Side-chain chemistry at the interface with a Psychromonas DUF2283 domain

The site considered here, on a DUF2283 domain-containing protein from Psychromonas, poses a problem of mixed chemistry. Its strands expose greasy side chains among small polar ones, while the adjoining helices and loops set leucines and a tyrosine beside charges of both signs. A binder must cover the nonpolar surface without stranding the polar groups. All structures and binding effects below are computed, and none has been observed experimentally.

Target sequence: MKKVSFINIEDEGIDLILSFAVYDSEPSAIESLILMRTPRYELLLDDHERGVAVSFKNHEQSSLLKSVVLGTDIVEIFNQENKYILDMRHVDKDELNELEKILKKMNFDNRFTIVRPS

Starting binder, 66 residues: MKKTKEKRDRLFELMKAYLEAWQDYYAAYQQSGSGGTEEAIEDAKEKIKKLDEEMEELFDELLASL

Computed backbone of the complex, before any changes:
Amino acid sequence: MKKVSFINIEDEGIDLILSFAVYDSEPSAIESLILMRTPRYELLLDDHERGVAVSFKNHEQSSLLKSVVLGTDIVEIFNQENKYILDMRHVDKDELNELEKILKKMNFDNRFTIVRPS
Amino acid sequence: MKKTKEKRDRLFELMKAYLEAWQDYYAAYQQSGSGGTEEAIEDAKEKIKKLDEEMEELFDELLASL
């Protein structure tokens, strides 16, 4: 499970970008988990190439977002190859509200599932 | 569809590079609070800007060729 220090959202332009600043045990060792969608350019892509790209620190080729489990304390990000479990307890509630908003914008055509556990 | 596939493949590669440039930006941004350099942030922003311009130009070329 990775701990989240803060998030960044870019949702006022053409691009939709969500970044989680994450660390395992050392808060000074922050890395980025990025969810990105650029809907404008998707017109020129095949249907199976469209969606939210999930990328973690150049770890591997990005693949498309499959689902997000949106809990109050824990957020889980699933793409085809990876599962990221994120501890959101240190993130402001206002930022958590903005997180749900950008996920809904990214999901305008229902290419991934947003799940709210109890 | 002579050159369209090649330009489409190039656009896809630019989109990958764009994502990597944003990774570089957030990495530099996060380090600035711990003593990183503003130069690294500005370099990453410039790379993002150049890639965005390249993607827009290629996108316009592809639309014109359809």
């Amino acid at each position: 499970m990775k701990k989240v220090s803060f998030i960044n959202i870019e949702d006022e332009g053409i691009d939709l970008i969500l970044s989680f600043a994450v660390y395992d045990s050392e808060p000074s060792a922050i890395e980025s988990l990025i969810l990105m969608r650029t809907p404008r350019y998707e017109l020129l892509l095949d249907d199976h190439e469209r969606g939210v790209a999930v990328s973690f620190k150049n770890h591997e080729q990005s693949s498309l977002l499959k689902s997000v489990v949106l809990g109050t304390d824990i957020v889980e990000i699933f793409n085809q190859e990876n599962k990221y479990i994120l501890d959101m307890r240190h993130v402001d509630k206002d930022e958590l509200n903005e997180l749900e908003k950008i996920l809904k914008k990214m999901n305008f055509d229902n290419r991934f599932t947003i799940v709210r556990p109890s | 569809m002579k050159k369209t596939k090649e330009k489409r493949d190039r656009l896809f590669e630019l989109m990958k590079a764009y994502l990597e440039a944003w990774q570089d930006y957030y990495a530099a941004y996060q380090q600035s609070g711990s003593g990183g350099t503003e130069e690294a942030i500005e370099d990453a922003k410039e790379k993002i800007k150049k890639l965005d311009e390249e993607m827009e130009e290629l996108f316009d070329e592809l639309l014109a060729s359809l």

The binder meets the site with two helices. Each variant is built on, and compared with, the baseline, meaning the best design up to that point.

1. Q30H and F59L replace Gln30, which touches target Phe6 and Ile30 and hydrogen-bonds to Ser32, and Phe59, which rests on target Arg40, Tyr41 and Leu44. With both present, predicted binding holds about steady, and the baseline stands. His30 trades the hydrogen bond for contact with target Ala21, while Leu59 keeps the same partners, suggesting that they do not require an aromatic ring.

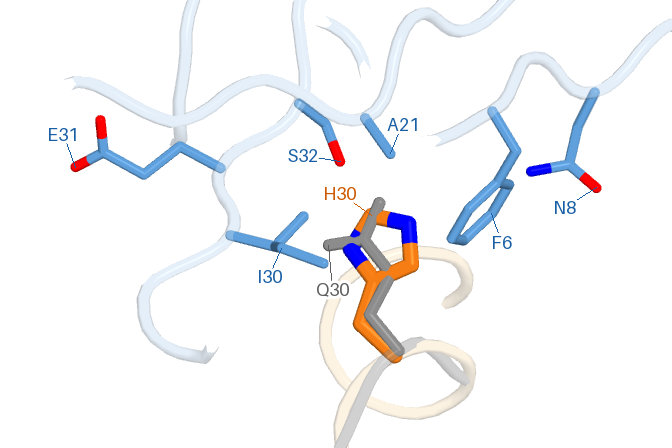
Q30H beside target Phe6, Ala21, Ile30 and Ser32, with the old side chain gray, the new one orange and target residues blue. Only one of the repeated predictions is pictured each time, with dashes for its possible hydrogen bonds; the text counts only contacts that most of the models share.

2. F12N, E56T, F59Y and L66I alter Phe59, two residues that graze target leucines, and Glu56, which forms a salt bridge with target Arg40 and hydrogen-bonds to Tyr41. The binder ends up binding worse in the model, and the variant is dropped. No reliable pose emerges; threonine's lack of charge and reach is one possible cause.

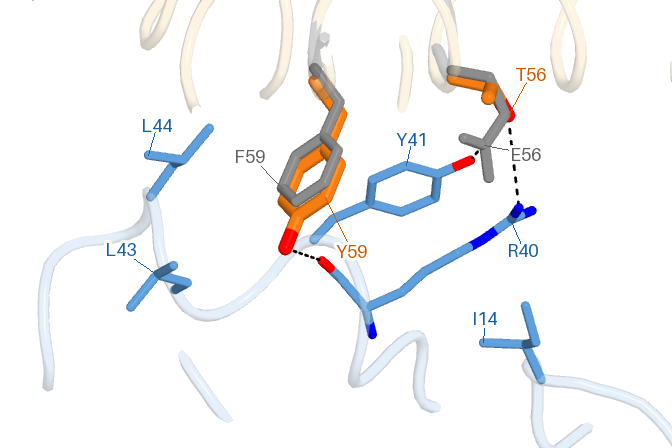
F59Y and E56T near target Arg40, Tyr41 and Leu44.

3. K16P, Y26W, D52E and L66E change Tyr26, lying on target Asn8, Ser19 and Ile34; Asp52, near target Asp15; and two residues with little or no contact. We see looser predicted binding and keep the baseline. The binder cannot be placed confidently, perhaps because proline disrupts the first helix.

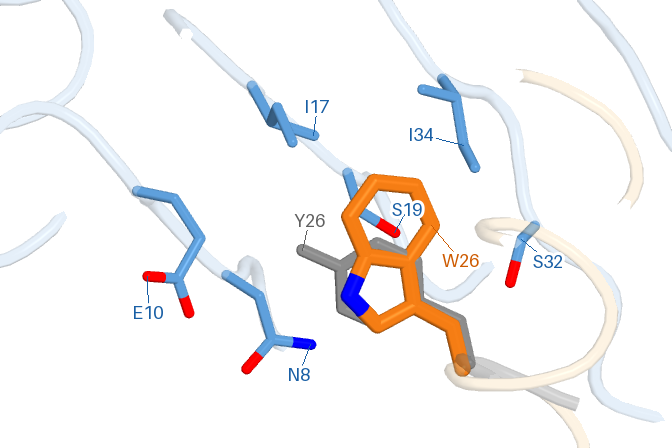
Y26W, laid onto the earlier design's pose, near target Asn8, Ser19 and Ile34.

4. L11F, Q30M, E56D and F59M replace Leu11, which touches target Leu44, along with Gln30, Glu56 and Phe59, whose contacts are described above. The outcome is a computed loss of binding, so none is kept. Without a dependable pose the cause is unresolved, although the shorter aspartate may reach target Arg40 poorly.

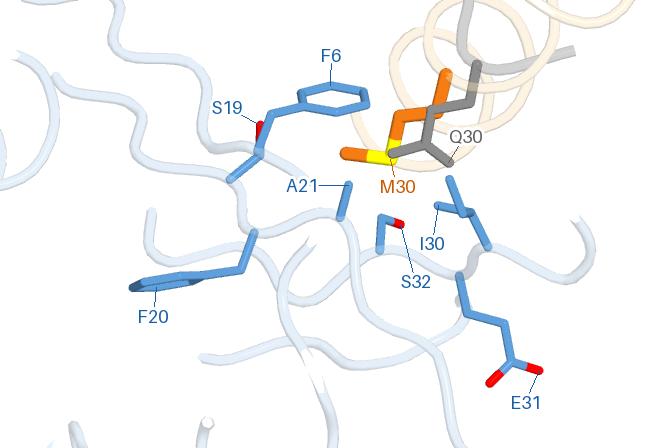
Q30M among target Phe6, Ala21, Ile30 and Ser32.

5. E20Q and D52H remove two acids: Glu20 barely reaches target Asn58, and Asp52 sits near the like charge of target Asp15. Assessed against the target, the variant gains predicted affinity and becomes the baseline. His52 packs against target Ile14, and Gln20 just brushes target His59. Relief of repulsion is a plausible reason, though neither substitution is tested alone.

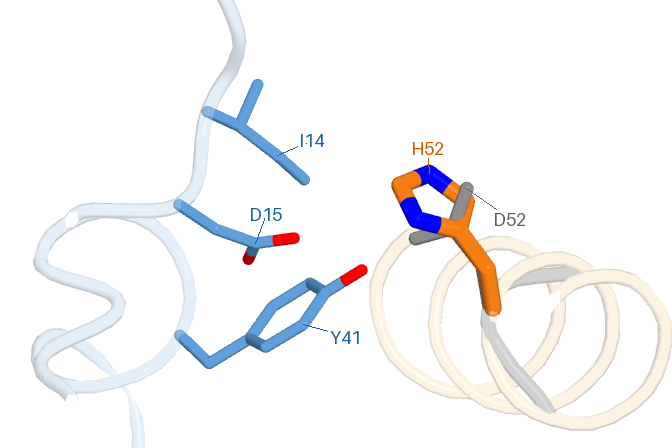
D52H beside target Ile14 and Asp15.

6. Y18T and L58T replace Tyr18, which hydrogen-bonds to target Asp15 and touches Met36, and Leu58, which has no steady target contact. Provided both are present, the binder's hold is expected to tighten, and they are carried forward. Thr18 retains target Met36, while binder Trp22 and His52 now hydrogen-bond to target Asp15. Removing the bulky ring may let these neighbors settle around the acid.

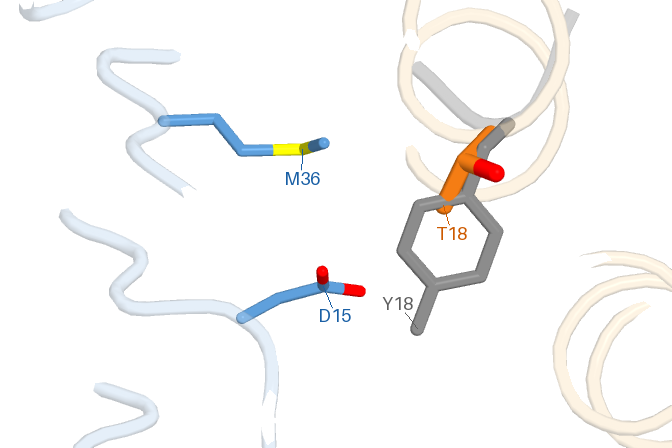
Y18T beside target Asp15 and Met36.

7. L11I, Q23K, E56N and L63R alter Leu11, now on target Tyr41 and Leu45; Leu63, on target Leu44; the salt-bridging Glu56; and Gln23, which hydrogen-bonds to the target backbone at Ser32 and Ser55 and to the Ser55 side chain. The binder ends up far weaker by prediction, and the baseline stays. No credible pose remains. Lysine cannot both donate and accept hydrogen bonds as glutamine does, and asparagine cannot form a salt bridge, so several losses may compound.

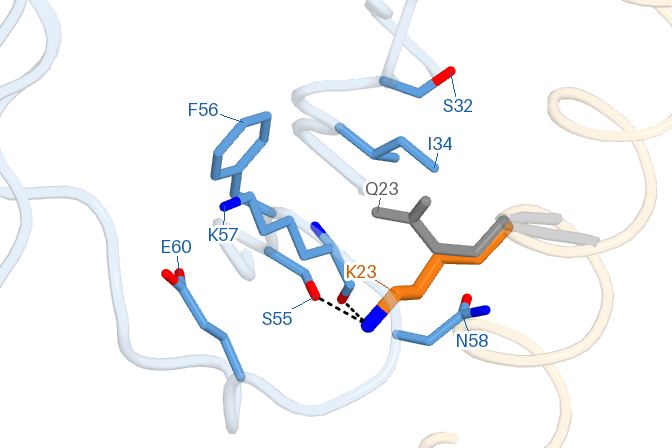
Q23K near target Ser32, Ile34, Ser55 and Lys57.

8. R8K, W22Y, Q23N and Q30A change Arg8, on target Leu44 and Leu45; Trp22, on target Glu10, Asp15 and Ile17; and the two glutamines bonded to target Ser32. Introducing them loosens modelled binding, and they are discarded. Lys8 pairs with target Asp46 and Tyr22 still bonds to Asp15, but Ala30 loses its hydrogen bond and Asn23 bonds only to the backbone of target Lys57. The shorter side chains probably cannot reach the serines.

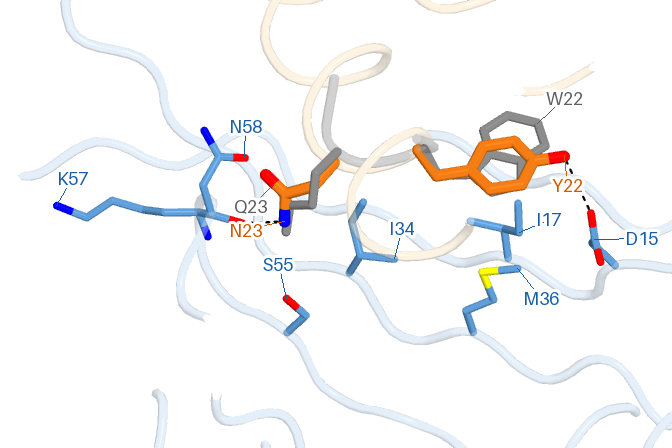
Q23N and W22Y among target Asp15, Ile17, Ile34, Ser55 and Lys57.

9. L19T, W22Y, H52V and M55F replace Leu19, on target Ile34, Met36 and Ser55; Trp22 and His52, both bonded to target Asp15; and Met55, on target Tyr41. The outcome is a large predicted loss, leaving the baseline unchanged. No trustworthy pose is found. Since Tyr22 allowed one in variant 8, the other changes may contribute, including the loss of leucine's greasy bulk.

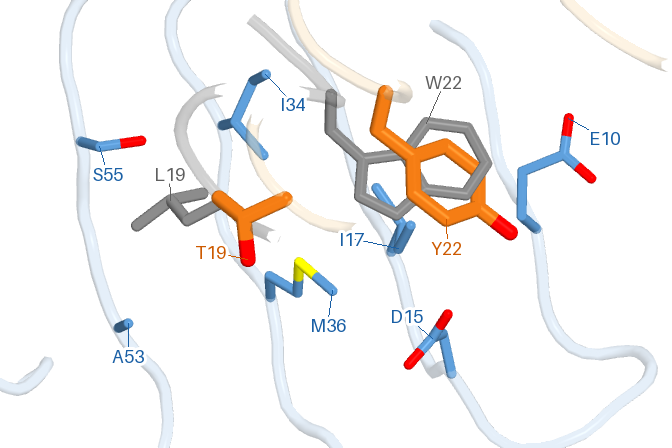
W22Y and L19T near target Asp15, Ile17, Ile34 and Met36.

10. L11W and L63F enlarge two leucines, the first touching target Tyr41 and Leu45, the second target Leu44. Against the target, computed affinity falls sharply, and the pair is rejected. The binder's placement is uncertain; crowding by the larger rings is a possible explanation.

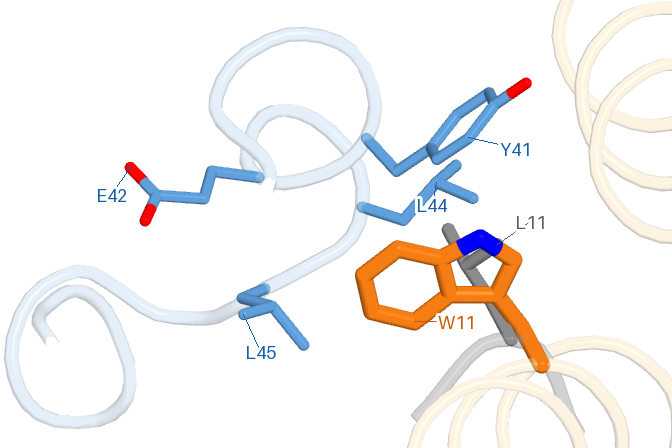
L11W near target Tyr41, Leu44 and Leu45.

11. Q20R, Y26S, F59V and L66V change Tyr26, spanning target Asn8, Ile17, Ser19 and Ile34; Phe59, on target Tyr41 and Leu44; and two peripheral residues. With these present, the predicted hold loosens greatly, and the baseline is retained. Val59 keeps both partners, whereas Ser26 scarcely reaches the strands. The loss of tyrosine's broad cover is the likeliest cause.

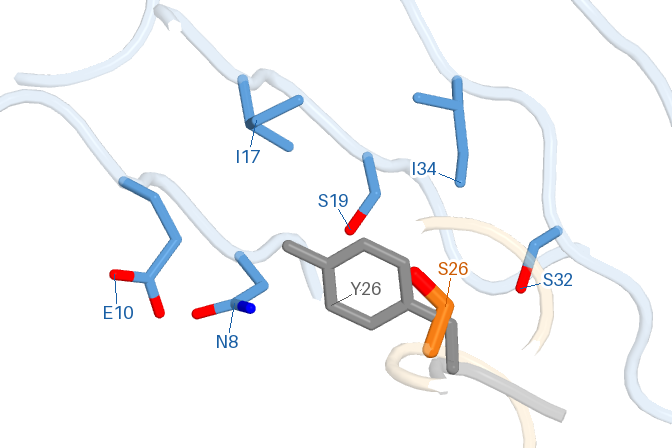
Y26S over target Asn8, Ile17, Ser19 and Ile34.

12. R8N and Q23Y replace Arg8, against the target leucines, and Gln23, bonded to target Ser32 and Ser55. The binder ends up with weaker modelled binding, so neither is adopted. Asn8 bonds to the backbone of target Leu44, and Tyr23 bonds to target Glu31 and packs widely. These contacts apparently do not repay those surrendered.

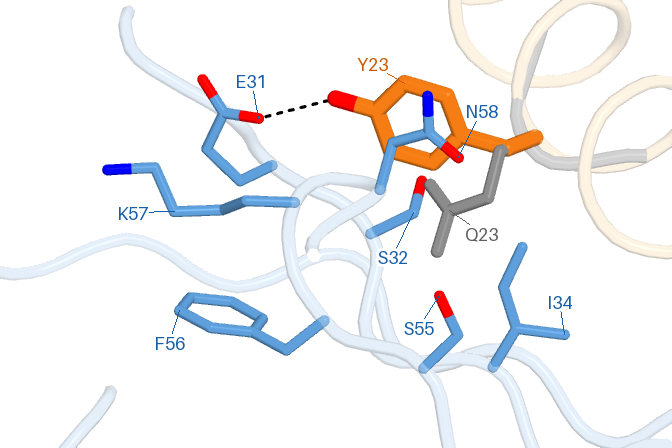
Q23Y among target Glu31, Ser32, Ile34, Ser55 and Lys57.

13. F59Y and L63F alter two residues resting on target Leu44, the first also on Tyr41. If we introduce them, predicted binding stays about level, as does the choice of baseline. Both rings keep their predecessors' partners. This tolerance points toward L11W as the problem in variant 10, and away from F59Y in variant 2.

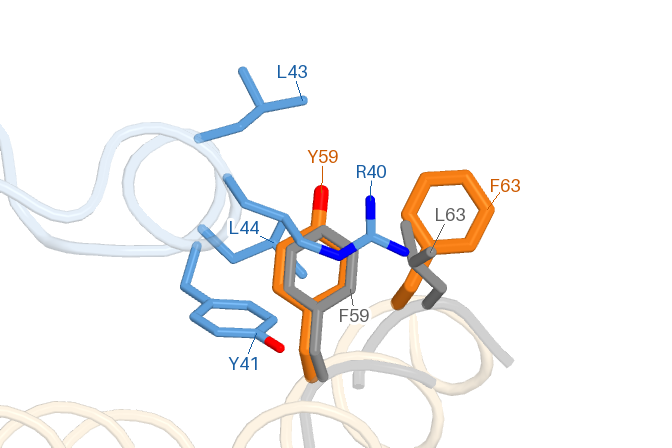
F59Y and L63F beside target Tyr41 and Leu44.

14. R8I, F12K, M15V and Q23M replace three residues touching target Leu45, of which Phe12 also meets Glu49, together with the hydrogen-bonding Gln23. The outcome is a steep fall in computed binding, and the variant is set aside. Lys12 forms a salt bridge with target Glu49, but Ile8 and Val15 hardly touch the target, and Met23 packs without hydrogen bonds. Thinner packing and unsatisfied polar groups could both contribute.

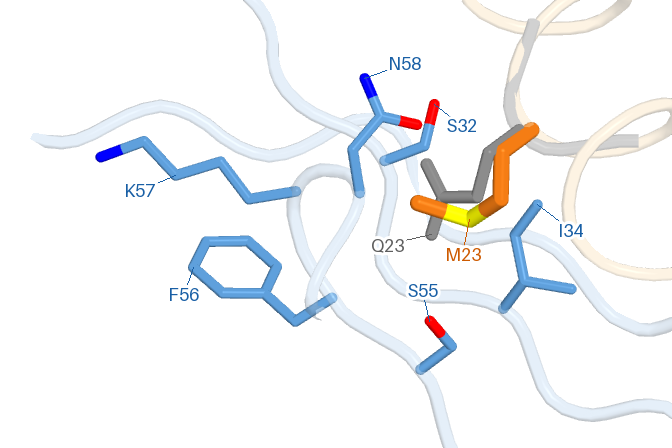
Q23M among target Ser32, Ile34, Ser55 and Lys57.

15. F12K, A27T, Y29K and D60Q change Phe12, against target Leu45 and Glu49, and three residues without steady target contacts. This variant shows a gain in predicted affinity and becomes the baseline. Lys12 keeps its contact with the leucine and pairs with the glutamate, while Gln60 grazes target Arg40. Lysine's greasy stem and charged tip seem suited to this boundary, although the same bridge did not rescue variant 14 and the credit may be shared.

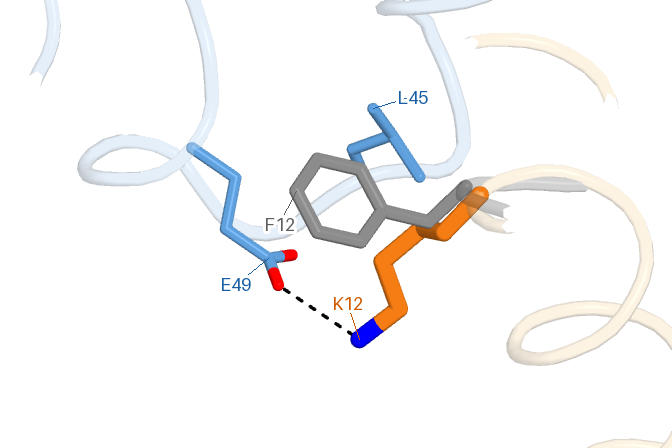
F12K beside target Leu45 and Glu49.

16. E56K and L66P replace Glu56, bonded to target Arg40 and Tyr41, and the terminal Leu66, which skims target Leu44. With both in place, the hold is expected to loosen markedly, and neither is kept. Pro66 makes no steady contact, and Lys56 barely meets target Tyr41. Exchanging a salt bridge for a positive charge near arginine probably explains much of this.

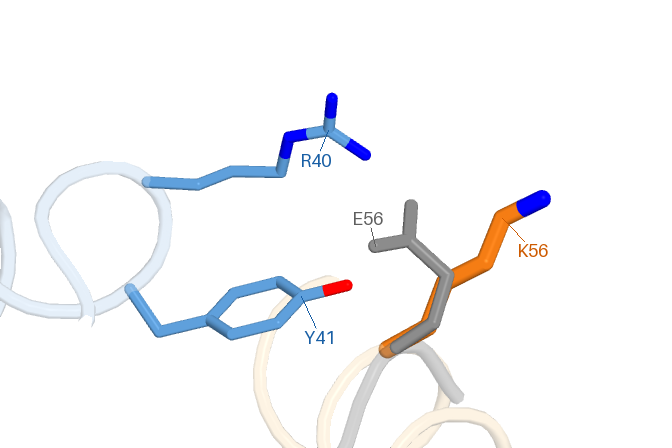
E56K near target Arg40 and Tyr41.

17. L19S and D24E alter Leu19, seated on target Ile34, Met36 and Ser55, and Asp24, at the fringe of target Asn58. The binder ends up binding less well in the model, and the baseline stands. Glu24 remains marginal, while Ser19 loses target Ile34 and only brushes the other two. Serine is presumably too small and polar to cover this patch.

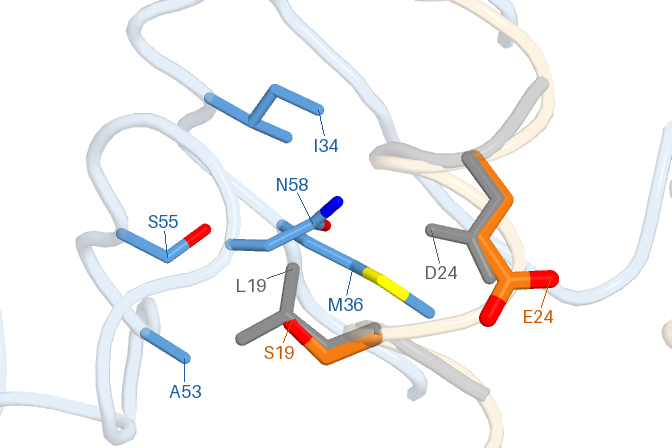
L19S and D24E near target Ile34, Met36, Ser55 and Asn58.

18. L19R and E56Y replace the same leucine and the glutamate paired with target Arg40. Introducing them gives much looser predicted binding, so they are not retained. Arg19 touches target Met36 and Ala53 but not Ile34, Tyr56 forms no salt bridge, and binder Gln23 loses its bonds to target Ser55. A charge on the greasy patch may disturb its neighbors, though the two effects cannot be separated.

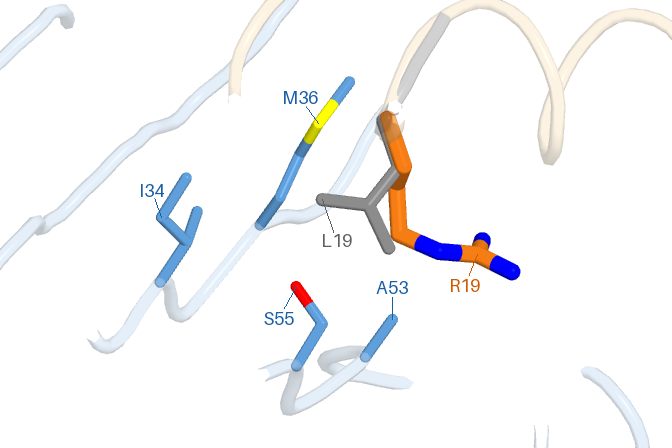
L19R among target Ile34, Met36, Ala53 and Ser55.

The best design overall is variant 15, which carries F12K, Y18T, E20Q, A27T, Y29K, D52H, L58T and D60Q. It is predicted to bind far better than the start, with a confidently modelled interface.

Final binder: MKKTKEKRDRLKELMKATLQAWQDYYTAKQQSGSGGTEEAIEDAKEKIKKLHEEMEETFQELLASL

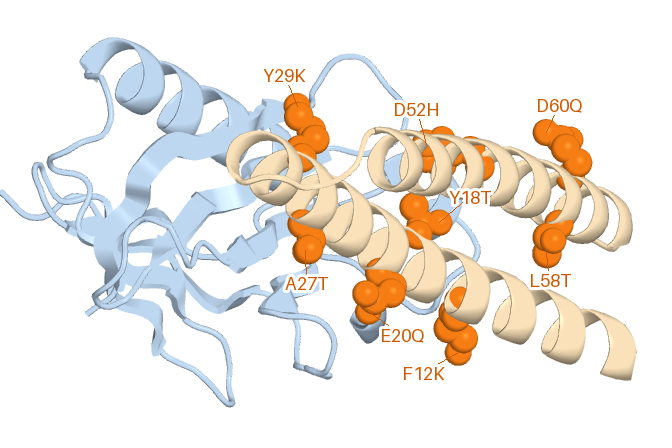
The final complex, with the target pale blue, the binder pale orange and side chains that differ from the start as orange spheres.

Most positional preferences are inferred from grouped substitutions. Along the target's strands, the predictions favor a binder with leucine at 19 over Ile34 and Met36, broad aromatics at 22 and 26 over Ile17, and glutamine at 23 to bond with Ser32 and Ser55. Around target Asp15, they favor hydrogen-bond donors at binder positions 22 and 52, with a small residue at 18.

On the target's helical side, they favor glutamate at binder position 56 for Arg40 and Tyr41, and lysine at 12 for Glu49. Binder Leu11, Met15, Met55, Phe59, Leu62 and Leu63 supply nonpolar cover for target Tyr41, Leu44 and Leu45, with some latitude at 59 and 63. The changes to avoid, by prediction, are like charges facing target Asp15 or Arg40, polar residues at binder position 19, a small residue at 26, a large ring at 11, and any replacement for Gln23 that gives up its hydrogen bonds.